A minibinder against an SMI1/KNR4 family protein

Our starting design is an 86-residue minibinder that rests two helices and its N-terminal loop against an SMI1/KNR4 family protein from Paracidovorax. Every structure and every effect on binding described here is predicted by computation, not measured.

Target: MLDESAIGVLEGFLGLKIPGDYRSFLLDGNGQWKGGKDFDVPEQGSTSLNYFFPLLSKNSTDNLPYKIKLYKGRVPEEMLPIGSDSGGNLLLLSLKGKDRGAIFFWDHEMEAEDEDQQPYYENIKVLSKNFNDFLKLLRD

Starting design: EDIEEKENPGMREFLRFLRELYPDRYIEIVILLISIMTGGEDDEEEEEILREIFEEVKGTENPKYREAVREFLEAFRKKRKEREEE

The two are predicted to dock like this:
């Protein structure tokens, strides 16, 4: 169980507030998910969730602050990497704007096609309007 | 029109202050603060870092982040009390 103050530190680090459904998910289980893991990506087919990144972990590189630092400049600034799939791709949560709260799939192989490009939005596909709806997409 | 969901500005300012004091350890410190706020375990080295931060900020009255400092001080004192009961 995480404390509200721990989320406050994360939000201070981000400079943005986390949407309420994902916030509750972190508080309840620190990213633990025991449901189904398979989901479809539009136009790409099926993949499997690897895990959602925990806020707190004894593994110093297996936590949200480290993942945020790791992917800085590689994913859109307004998006939080919240998890990965079996192929090393990311689940991103939008933190602001019209799509705040939406879950996106980030395809890491499309990132490497053009060395001169900033974060390439065409390798990012919407999966759901919010985090709780994304969880409903996960199948056994 | 440019409506943003903003974080607690006091915590953001506190973290910026800590980054200036400990630039090479910033991510580690963020993780330690998250851990102590939730009652997480730490080792002797981690405890020493938290103690250094405690000594640096315990008298701070800066209104930009004094509430965030108070949250840290409460968490640190609670952690010490729990350790003494062992």
């Amino acid at each position: 169980m995480l404390d509200e103050s721990a989320i406050g530190v994360l939000e201070g680090f981000l400079g943005l507030k986390i949407p309420g459904d994902y916030r509750s998910f972190l508080l309840d289980g620190n990213g633990q998910w025991k449901g189904g893991k398979d989901f479809d990506v539009p136009e790409q087919g099926s993949t499997s969730l690897n895990y959602f990144f925990p806020l707190l972990s004894k593994n110093s590189t297996d936590n949200l602050p480290y993942k945020i630092k790791l992917y800085k400049g590689r994913v859109p600034e307004e998006m939080l990497p919240i998890g990965s799939d079996s192929g090393g791709n990311l689940l991103l949560l939008s933190l602001k704007g019209k799509d705040r709260g939406a879950i996106f799939f980030w395809d890491h192989e499309m990132e490497a096609e053009d060395e001169d490009q900033q974060p390439y939005y065409e390798n990012i596909k919407v999966l759901s309007k919010n985090f709780n709806d994304f969880l409903k997409l996960l199948r056994d | 029109e440019d409506i943003e969901e903003k974080e607690n500005p006091g915590m953001r300012e506190f973290l910026r202050f800590l980054r200036e004091l400990y630039p090479d350890r910033y991510i580690e410190i963020v993780i330690l603060l998250i851990s102590i706020m939730t009652g997480g375990e730490d080792d002797e080295e981690e405890e020493e870092i938290l103690r250094e931060i405690f000594e640096e900020v315990k008298g701070t009255e800066n209104p930009k982040y004094r509430e965030a400092v108070r949250e840290f001080l409460e968490a640190f004192r609670k952690k010490r009390k729990e350790r003494e009961e062992e």

The binder's first and second helices meet the target helix carrying V9, G12 and F13, and the second also reaches the target's L2, L55 and P65. The binder's loop runs alongside the target's K17 and R100. Each variant is compared with the parent, the best design so far.

We begin with I34→T, in the binder's second helix, where isoleucine packs against the target's V9 and L55. Predicted affinity falls sharply. No reliable pose emerges, perhaps because threonine is too small and polar for this greasy patch.

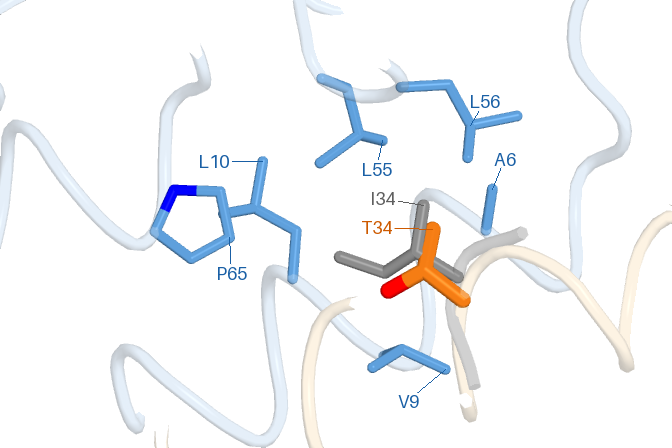
I34→T near the target's V9 and L55, with the old side chain gray, the new one orange and target residues blue. In every panel, a dashed line is a polar contact in that particular model; the discussion ignores those that don't recur across predictions.

Next, M11→R and L15→A come together in the first helix. The methionine lies against the target's V9 and G12, the leucine against G12 and F13. The pair brings a steep fall in predicted affinity. The pose becomes uncertain, and either the added charge or the lost hydrophobic bulk could be responsible.

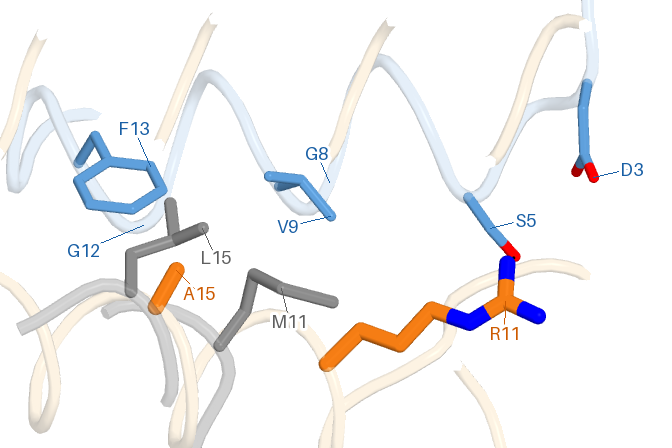
M11→R and L15→A near the target's V9, G12 and F13.

In the loop we have E5→K. The glutamate forms a salt bridge with the target's R100 and a backbone-to-backbone hydrogen bond with K17, packing against both. Predicted affinity falls a long way. Lysine keeps no lasting contact, plausibly repelled by those two positive residues.

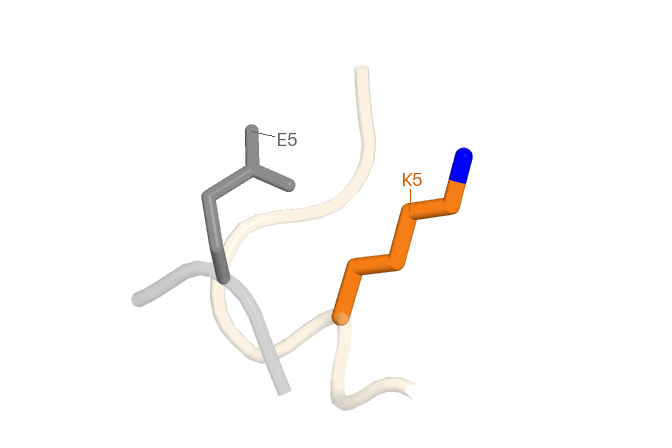
E5→K, with the old binder laid onto the new pose and no target residue near enough to draw.

E5→M replaces the same partner of K17 and R100 with a neutral side chain. Predicted affinity falls, though less than with lysine. Methionine also drifts free, suggesting that losing the acid is costly and reversing the charge costlier.

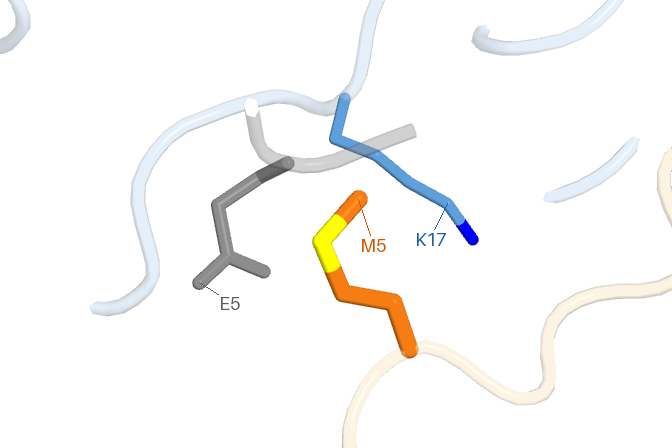
E5→M near the target's K17, with the old binder laid onto the new pose.

Now take Y26→L with E41→Q. The second helix's tyrosine leans on the target's F13, while the loop glutamate only grazes K58. Here predicted affinity falls heavily. With two substitutions and no dependable pose, we cannot assign the cause.

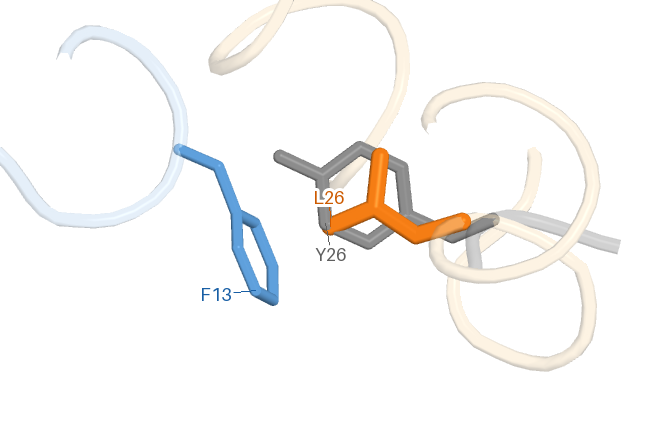
Y26→L beside the target's F13.

Another variant pairs E7→Q with L15→F. The loop's E7 touches the target's E11, G15 and L16, and L15 covers G12 and F13. The fall in predicted affinity is large. The binder finds no convincing placement; phenylalanine might crowd the target helix, but glutamine could also contribute.

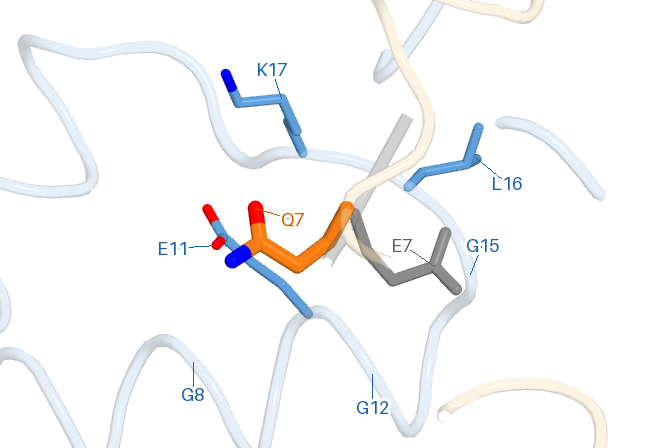
E7→Q near the target's E11, G15 and L16.

Back in the second helix, I31→L accompanies I34→W. The first isoleucine contacts the target's N63 and P65, the second V9 and L55. Predicted affinity falls far below the parent's. The pose is unresolved, and tryptophan's bulk is a plausible but unisolated cause.

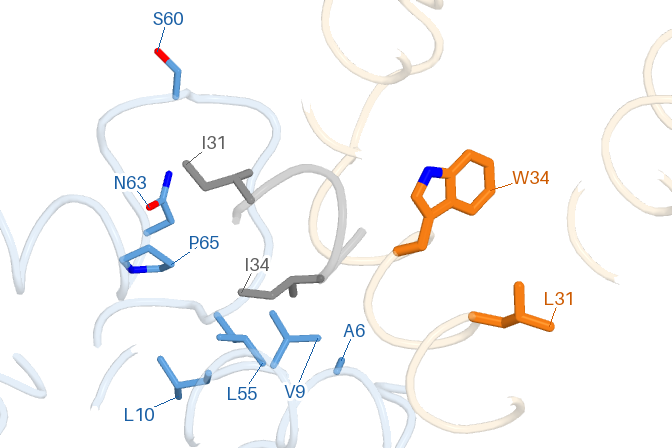
I31→L and I34→W near the target's V9, L55, N63 and P65, with the variant laid onto the parent's pose.

E7→W alone changes the loop residue lying against the target's E11, G15 and L16. Predicted affinity falls steeply. Tryptophan hydrogen-bonds to E11 and packs against E11 and K17, but the binder's E5 loses its backbone bond to K17. The big ring may displace the loop.

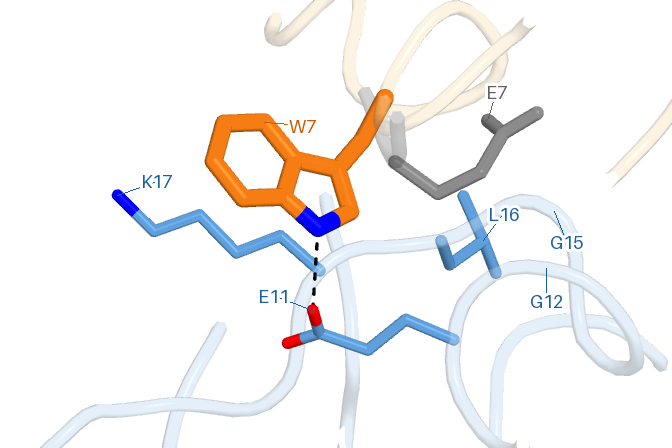
E7→W near the target's E11, G15, L16 and K17.

With T38→N we move along the second helix to a threonine that touches only the target's L2. Predicted affinity rises, and this variant becomes the parent. Asparagine keeps L2, adds A6 and L56, and hydrogen-bonds to the backbone of D3. Its amide probably reaches a polar group that threonine cannot. Nearby, the binder's I34 picks up A6 and its F72 picks up V9.

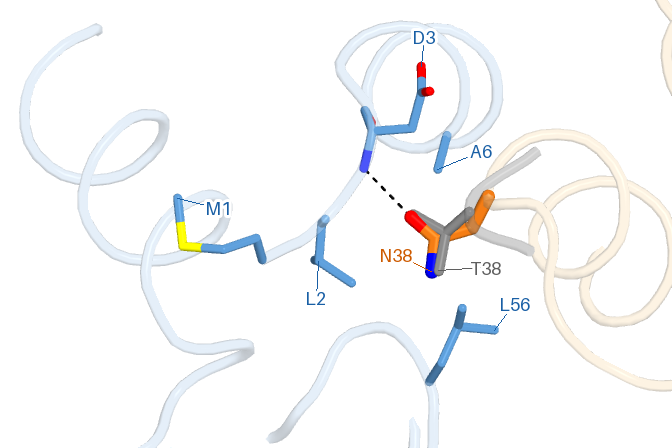
T38→N among the target's L2, D3, A6 and L56.

On this parent, E1→S joins Y26→M. The terminal glutamate just brushes the target's R100, and the tyrosine rests on F13. Predicted affinity is essentially unchanged, so the parent stays. Serine makes no stable contact and methionine scarcely meets F13, though the binder's R19 now does. An aromatic ring at position 26 seems dispensable here.

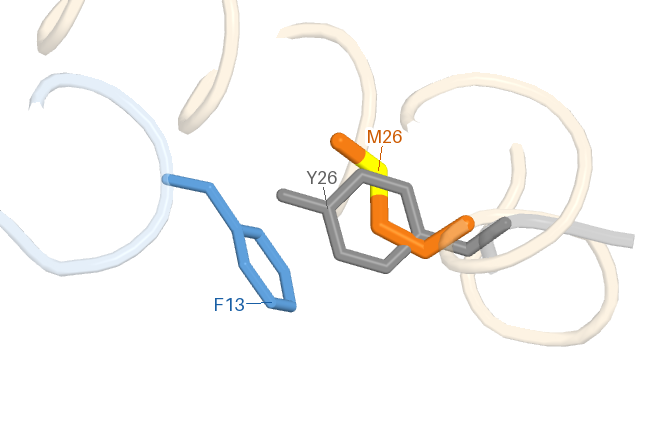
Y26→M beside the target's F13.

Its neighbor changes in I27→A, where isoleucine spans the target's F13, P65 and K69. This time predicted affinity falls sharply. Alanine retains only K69, probably leaving a gap between F13 and P65.

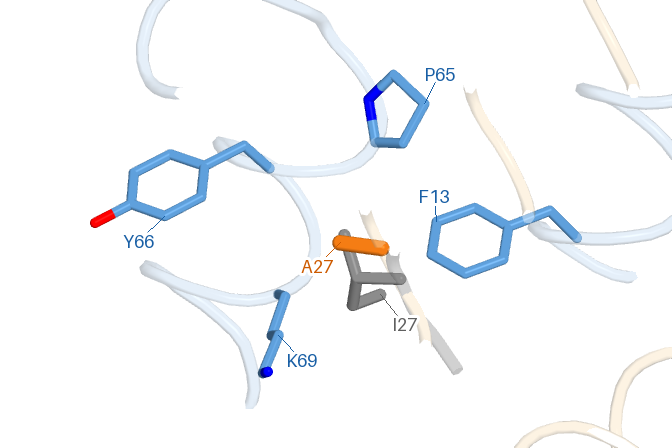
I27→A among the target's F13, P65 and K69.

Then come R12→T and I34→F. The first helix's arginine lies over the target's G12 and G15, while I34 now touches A6, V9, L55 and L56. We see a large fall in predicted affinity. No trustworthy pose results. Crowding by phenylalanine would fit the tryptophan variant, but neither was tested alone.

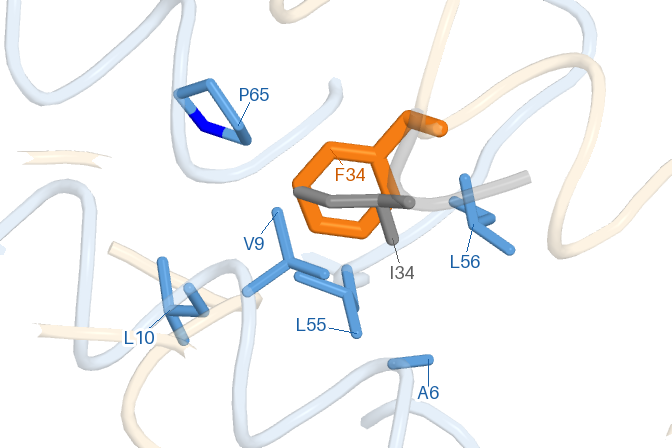
I34→F near the target's A6, V9, L55 and L56, with the variant laid onto the parent's pose.

E5→M returns, now with N38→H. In this parent, E5 only skims the target's L16 and K17, while N38 bonds to D3's backbone and touches L2, A6 and L56. Predicted affinity falls substantially. The placement is uncertain; histidine may not reproduce the amide's bond, though E5→M was already costly by itself.

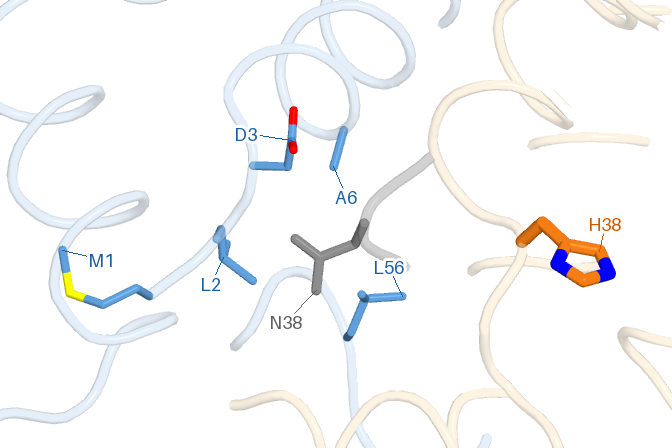
N38→H near the target's L2, D3, A6 and L56, with the variant laid onto the parent's pose.

Consider I3→M with L15→H. The loop isoleucine has no consistent target contact, and the leucine sits on the target's G12 and F13. Predicted affinity falls a great deal. Methionine stays clear, while histidine keeps both contacts and hydrogen-bonds to the backbone of V9 and F13. Those bonds may not repay burying a polar ring, although the pairing leaves that unproven.

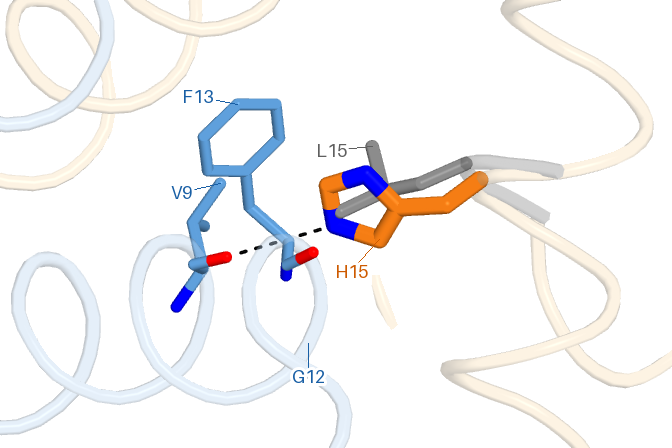
L15→H against the target's V9, G12 and F13.

L15→V changes that same contact with G12 and F13 on its own. Predicted affinity falls, more moderately. Valine still touches both, but the binder's V30 loses the target's P65 and its F72 loses V9. The shorter, branched side chain may shift how the helices sit.

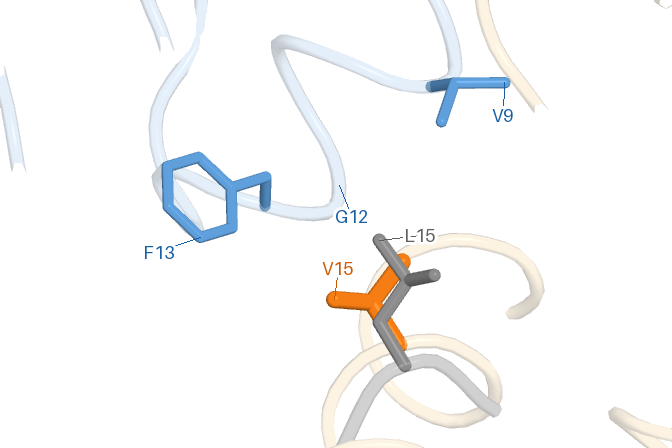
L15→V against the target's V9, G12 and F13.

Now L33→M is combined with A75→K. The second helix's leucine hardly reaches the target's V9, and the fourth helix's alanine has no regular contact. Predicted affinity rises, and both substitutions are kept. Methionine remains marginal at V9, while lysine forms a salt bridge with the target's D3. That charge pair is an appealing explanation, but the binder's E7, L15 and M37 also gain contacts, and neither substitution is isolated.

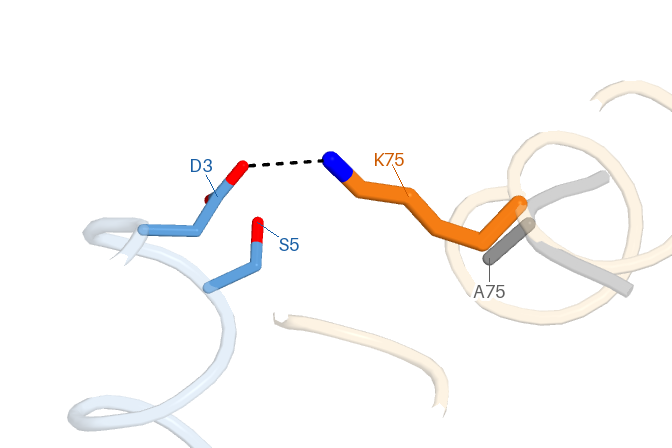
A75→K near the target's D3 and S5.

That variant is the best overall. It carries T38→N, L33→M and A75→K, with predicted affinity far above the start and a confidently modelled interface.

Final design: EDIEEKENPGMREFLRFLRELYPDRYIEIVILMISIMNGGEDDEEEEEILREIFEEVKGTENPKYREAVREFLEKFRKKRKEREEE

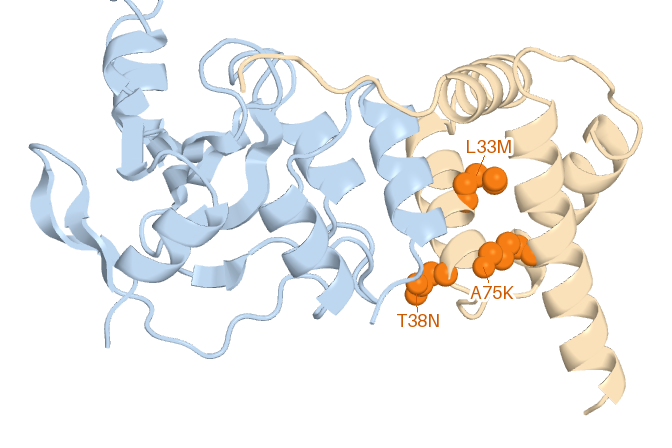
The final complex, with the target pale blue, the binder pale orange and side chains that differ from the start as orange spheres.

So what does this target want? The predictions favor medium-sized hydrophobic side chains around its V9, G12, F13, L55 and P65: leucine at binder position 15 and isoleucines at 27 and 34, flanked by M11, V30, I31 and M37. They favor asparagine at 38 for the backbone of the target's D3 and, more tentatively, lysine at 75 for its side chain. In the loop they favor keeping glutamate at 7 and at 5, near the target's K17, although the final design lacks the R100 salt bridge.

The predictions argue against shrinking 15 or 27, threonine at 34, lysine or methionine at 5, and tryptophan at 7. Rings at 15, 34 and 38 also look unfavorable, though each was seen only alongside another substitution.